# Minibinder mutations at the surface of a DUF1330 protein

An isoleucine projects from a helix of the target, a DUF1330 domain-containing protein from Pseudomonadota. With nearby valines it forms a hydrophobic patch, bordered by glutamates and arginines.

Target sequence: MSVIAIVNIEISDIEKYVESGYVEHAGSTVTQYGGTYLVRAGNTVVIEGDPKPARVILIEFDSMENFNKWYDSNEYAPWKKVRHRLAKNDMFVVEALSKEDSNLIASANDA

Starting minibinder, 87 residues: SERAARERARLLKKSKDLVAEINQHLANPNLPPEVRAKLEAGKYDVLESILEVEAHPGDFEEEELKQALVSAYKSLKSAAKEVAALQ

The predicted pose of the binder on its target:
Amino acid sequence: MSVIAIVNIEISDIEKYVESGYVEHAGSTVTQYGGTYLVRAGNTVVIEGDPKPARVILIEFDSMENFNKWYDSNEYAPWKKVRHRLAKNDMFVVEALSKEDSNLIASANDA
Amino acid sequence: SERAARERARLLKKSKDLVAEINQHLANPNLPPEVRAKLEAGKYDVLESILEVEAHPGDFEEEELKQALVSAYKSLKSAAKEVAALQ
């Protein structure tokens, strides 16, 4: 079951964040572990409520196991520390529906 | 392409060098507040454009970075004129 990591990154110090090279180097570790960017700080528009999107990142992995391998990897570890130092982060992972499951669930569970 | 990748790298380096130059001017404690604000706004725009280019390596963010550079350079030139006029 594929998963989507959902991340909101509020950069604390944009100059140091750029200087660190985080965006460039962290991205290569995602690709190395089979992750696919679906959204990478694209424009956001608040439609309702009071969410506070900043830099919104969505990354798909083939499984929770593959997400964990990347997140806990030696390759990502130094960049994870950089992100934690230079930004406030909210991150969670959600299970994605397959096309097959979406069709079945939509038929059975749209009450 | 290899040519596009070299242009991207050159523009990114030029952008980072411009930020460093702006920081040299911002180190002046006697800058008028309006001059400081213009330089800080220009620096911020360049930094945001760098992040966009780095996040989307195969896209046209290169043109956005070029526009941010032009704007920041104009701000730096204007700030230099205003400082010179105070002397």

All structures and binding outcomes here are computer predictions, not measurements.

At the start, binder helix 2 lays Y44, L47, E48, I50 and L51 across the patch around target I14 and V18. On one side, binder N23 and K43 engage target E15. On the other, binder E54 meets target V23, while binder A55 and H56 hydrogen-bond to target R40. Each mutant is made from, and compared with, the best binder so far, called the incumbent.

1. L51I ranks worse than the starting design. The isoleucine keeps leucine's contacts with target I14, V18 and R55 and adds V23, so lost contacts do not explain the result. Its β-branched side chain may suit helix 2 less well.

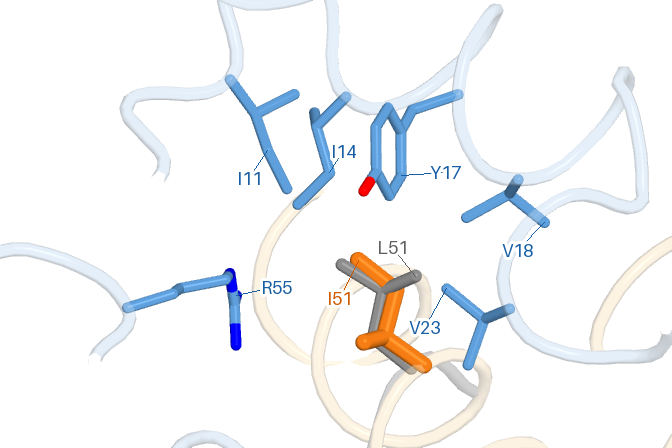
L51I near target I14, V18, V23 and R55, with the old side chain gray, the new one orange and target residues blue. Throughout, dashed lines are the polar contacts of just the one model drawn; the text follows the consensus of the predictions, so the two can differ.

2. E52F leaves predicted binding about the same. The glutamate in helix 2 only grazes target A41, and the phenylalanine finds no lasting partner for its ring. The starting design remains the incumbent.

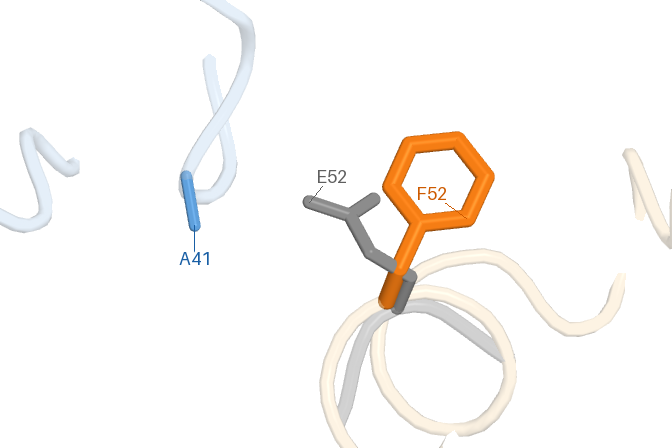
E52F beside target A41.

3. P32A+A72T scores above the starting design and becomes the incumbent. Neither loop position 32 nor position 72 in helix 4 holds a contact with the target, before or after. The gain may be indirect, and it cannot be assigned to either mutation alone.

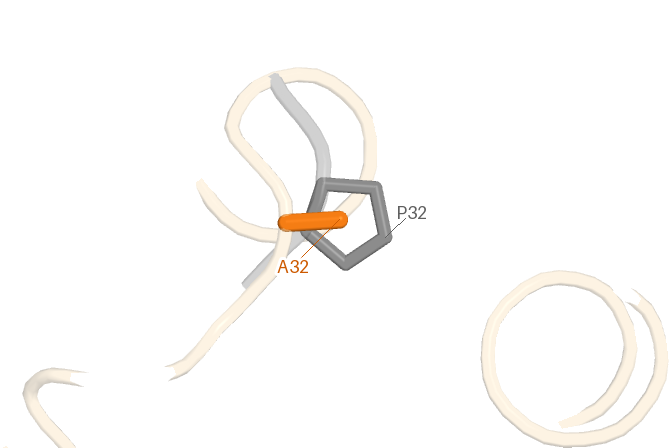
P32A, with no target residue close enough to draw.

4. L47H is expected to hurt binding severely. The leucine in helix 2 rests against target I14, E15 and V18, whereas the mutant cannot be placed reliably on the target. A flat, polar imidazole is probably a poor match for this largely hydrophobic spot.

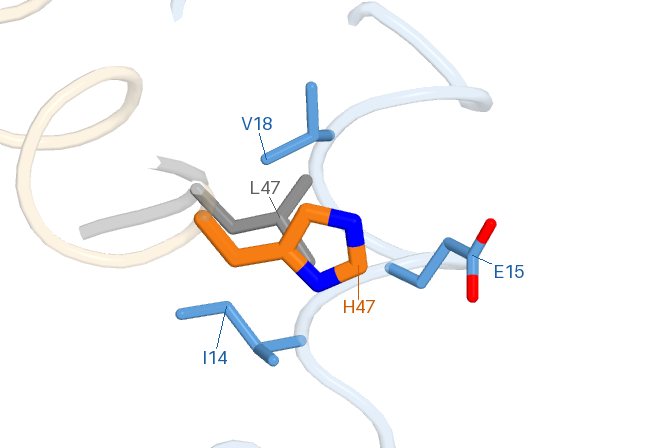
L47H laid onto the incumbent's pose, with target I14, E15 and V18.

5. A27S ranks about level with the incumbent and is not kept. Neither side chain at this helix 1 position engages the target. Binder L51 loses its contact with target R55, at no evident cost.

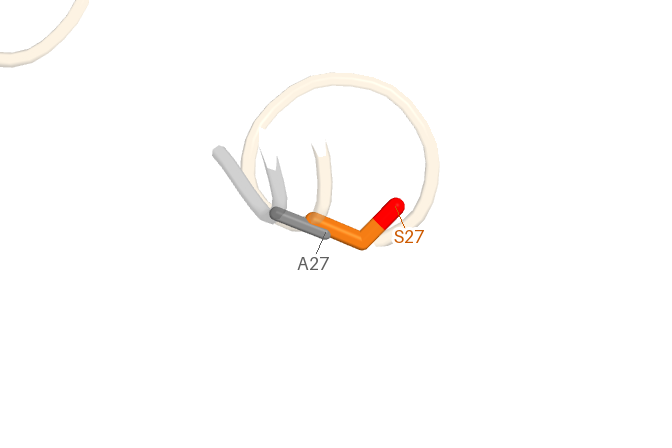
A27S, with no target residue within drawing range.

6. With L47I+I50E, predicted binding is far weaker. Binder L47 and I50 both cover target V18 in the incumbent, and the mutant has no dependable bound arrangement. A carboxylate against valine is a plausible liability, as is the altered shape at 47, but this mutant cannot separate them.

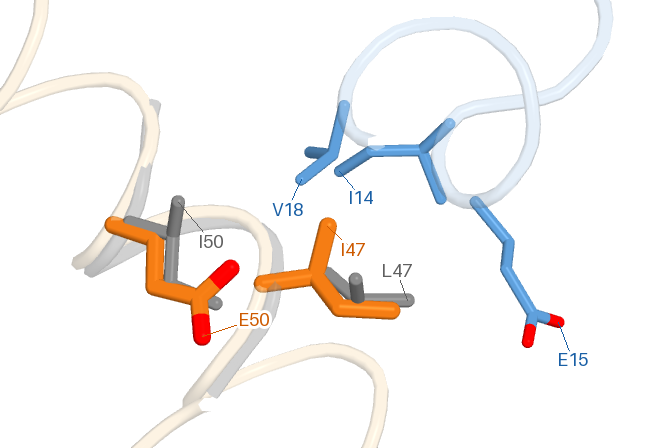
L47I+I50E laid onto the incumbent's pose, with target I14, E15 and V18.

7. I50L scores far below the incumbent. Leucine still touches target V18, as isoleucine does, but binder L51 trades target V23 for Y17. Moving a single methyl branch appears to disturb the neighboring packing, which suggests that hydrophobicity alone is not enough at 50.

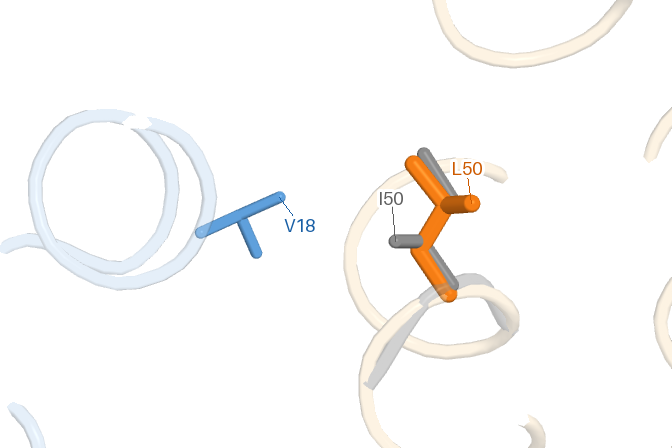
I50L beside target V18.

8. Predicted affinity decreases sharply with I50T+E54D. The smaller, polar threonine only brushes target V18. Aspartate at 54 keeps the contact with target V23 and gains a salt bridge to R40, but that arginine loses its hydrogen bond to the binder's A55 backbone and lies near the like charge of binder R8. Binder L51 again swaps target V23 for Y17, and binder V19 meets target E15. The new contacts apparently fail to offset the losses, and either mutation could be responsible.

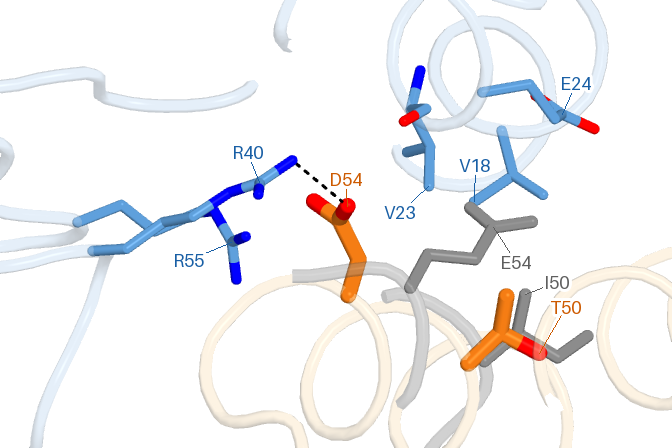
I50T+E54D with target V18, V23, E24, R40 and R55.

9. N23D ranks far worse. The asparagine in helix 1 hydrogen-bonds to target E15, while aspartate puts a negative charge beside that glutamate. Replacing a hydrogen-bond donor with a repelling group likely explains the drop, despite added contact between binder E54 and target E24.

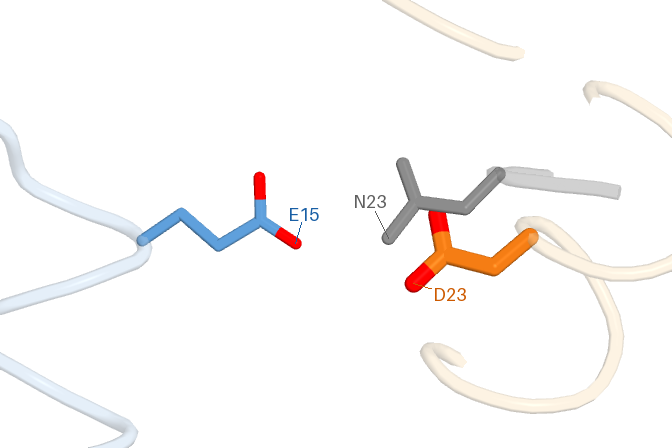
N23D beside target E15.

10. E48K makes little difference to predicted affinity, and the incumbent stays. Both side chains lean on target I14, presumably through their methylene groups, so the charge at the tip seems unimportant.

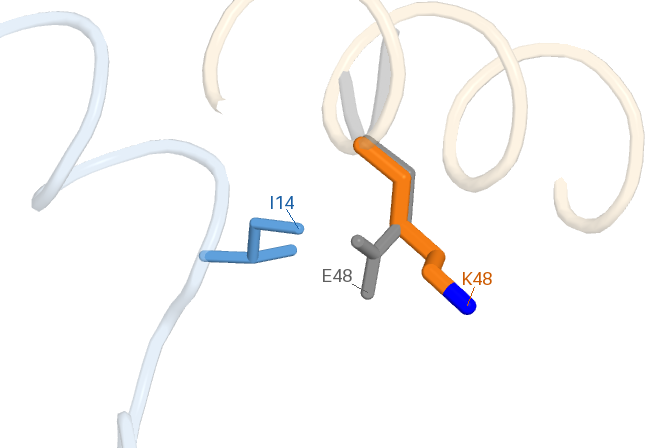
E48K beside target I14.

11. L47I, now on its own, makes predicted binding much weaker. Isoleucine retains the contacts with target I14, E15 and V18, but binder A55 loses both its packing and its hydrogen bond with target R40, and binder L51 picks up target Y17. Branching closer to the backbone may shift how helix 2 sits. This mutation is damaging even without the I50E that accompanies it in mutant 6.

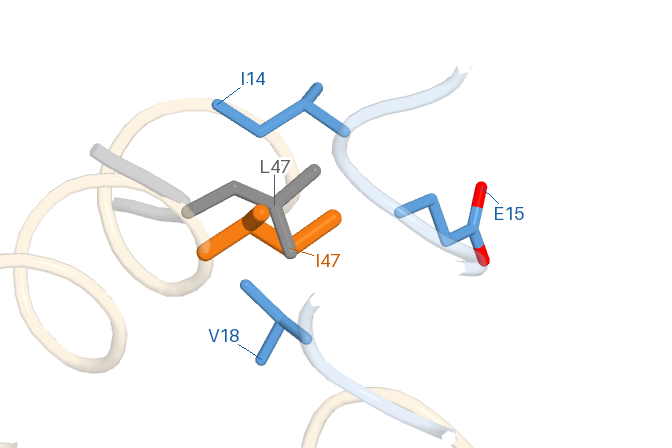
L47I with target I14, E15 and V18.

12. L51W falls far below the incumbent. The incumbent's leucine nestles among target I14, V18, V23 and R55, and with tryptophan no convincing complex emerges. The indole is probably too bulky for that space.

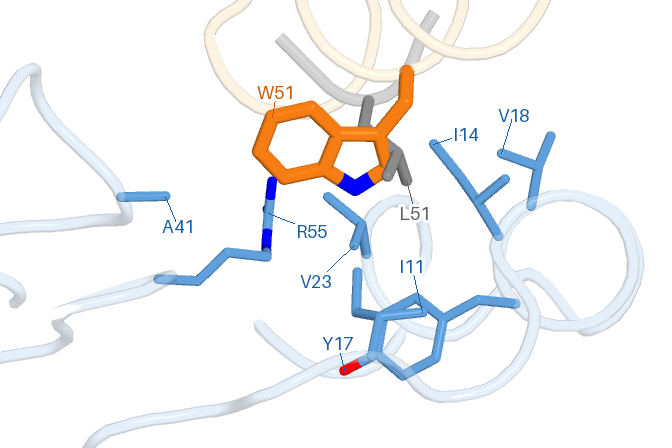
L51W laid onto the incumbent's pose, with target residues including I14, V18, V23 and R55.

13. E62D is expected to help, and it joins P32A+A72T in the incumbent. The mutation shortens an acidic side chain in a binder loop. Neither version makes lasting contact with the target, so the contacts leave the gain unexplained.

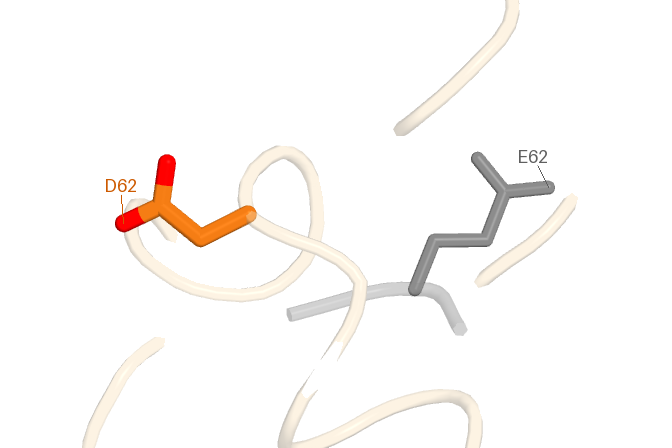
E62D with the old binder laid onto the new pose and no target residue near enough to draw.

14. L51K+E52M ranks much worse. The mutant has no reliable placement on the target. Lysine brings a charge to the position that fits against target I14, V18 and V23, close to the positive R55. Methionine removes the salt bridge that binder E52 makes to target R55 in the current incumbent. Either change could contribute, although position 52 tolerates phenylalanine in the starting design.

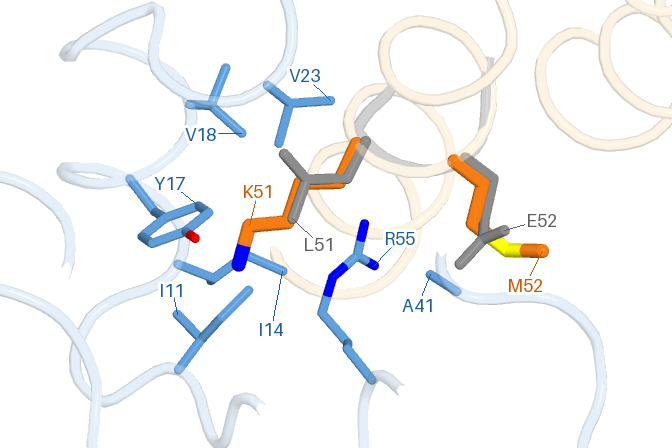
L51K+E52M laid onto the incumbent's pose, with target residues including I14, V18, V23, A41 and R55.

15. Y44W decreases predicted affinity. Both aromatic rings lie against target I14, but past the other end of the contact surface, binder H56 loses its hydrogen bond to the backbone of target R40. The larger ring may nudge the binder out of position.

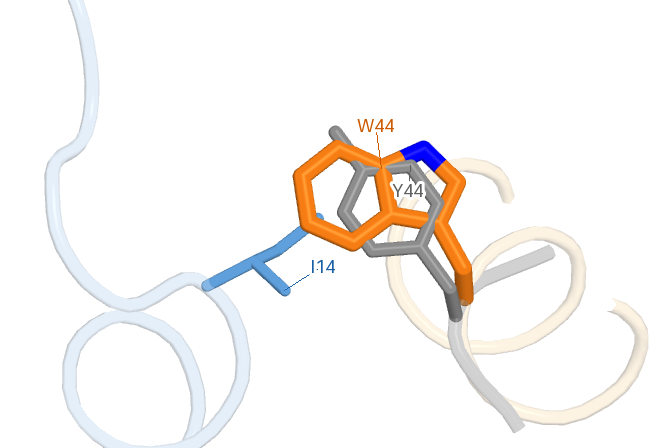
Y44W beside target I14.

16. Predicted binding is far stronger with L65K, which is carried into the incumbent. Neither leucine nor lysine at this helix 4 position has a steady target partner. Elsewhere, binder R8 gains a salt bridge to target E24, and binder K43 now packs against target E15. The lysine may act indirectly, by adjusting how the binder's helices sit or by making its overall charge more favorable to these glutamates.

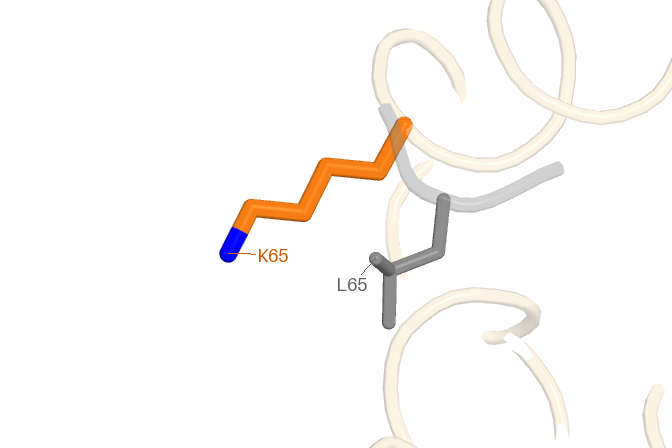
L65K with the old binder laid onto the new pose and no target residue in drawing range.

17. Y44L+I50V scores below the incumbent. Leucine at 44 scarcely reaches target I14, which the tyrosine covers, while valine at 50 still meets target V18. Binder K43 also loses its packing against target E15. Both side chains shrink, probably loosening the fit, but their separate effects are unknown.

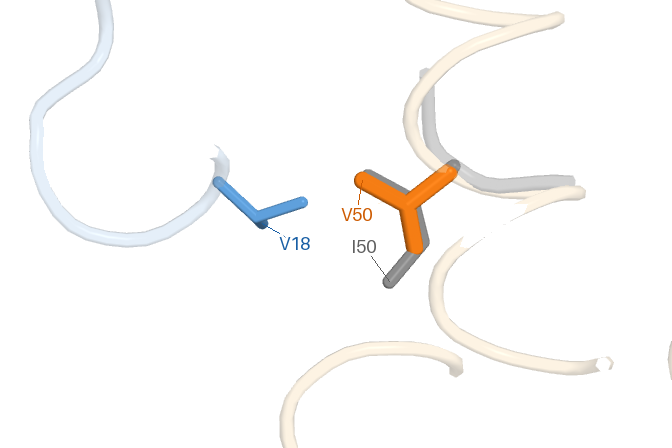
The I50V mutation of this pair, beside target V18.

18. E54V is expected to hurt badly. Valine touches target V23 and E24 just as glutamate does, and it removes a like charge near E24. However, binder R8 loses its salt bridge to target E24, and binder L51 moves from target V23 to Y17. A short, β-branched residue near the end of helix 2 may alter the seating enough to outweigh any relief of repulsion.

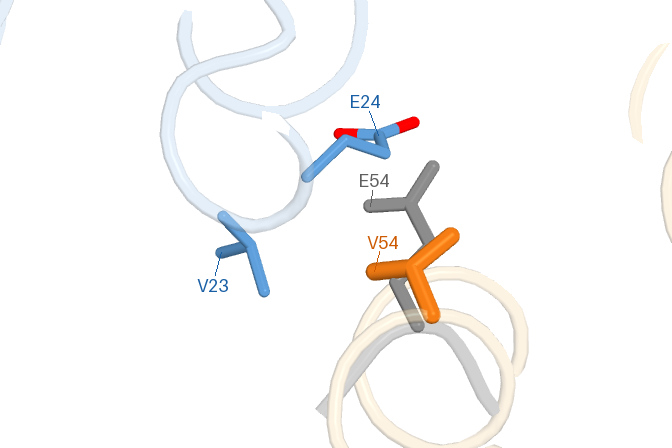
E54V with target V23 and E24.

The best design overall is mutant 16, which carries P32A+E62D+L65K+A72T. It ranks far better than the start, and its interface is predicted with confidence.

Final sequence: SERAARERARLLKKSKDLVAEINQHLANPNLAPEVRAKLEAGKYDVLESILEVEAHPGDFEDEEKKQALVSTYKSLKSAAKEVAALQ

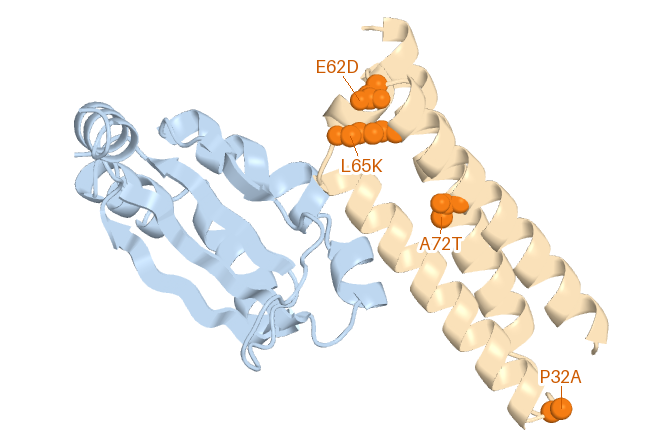
The final complex, with the target pale blue, the binder pale orange and side chains that differ from the start as orange spheres.

The predictions favor a binder helix with closely fitted aliphatic side chains over target I14, V18 and V23: leucine at 47, isoleucine at 50 and leucine at 51. Even swaps between leucine and isoleucine weaken predicted binding, and mutants with bulky, polar or charged residues there fare very poorly. At the edge of this patch, the preferred binder residues are tyrosine at 44 and glutamate at 54, despite the latter's nearness to target E24.

Around the patch, the predictions favor a hydrogen-bond donor at binder 23, where an acid facing target E15 is to be avoided. The best design also pairs binder K43 with target E15 and binder R8 with target E24, and holds target R40 through binder A55 and H56, though none of these binder positions is mutated directly. Binder positions 27, 48 and 52 tolerate the single substitutions tried. All the predicted gains come from positions without steady target contact, which argues for preserving the contact face and varying the scaffold behind it.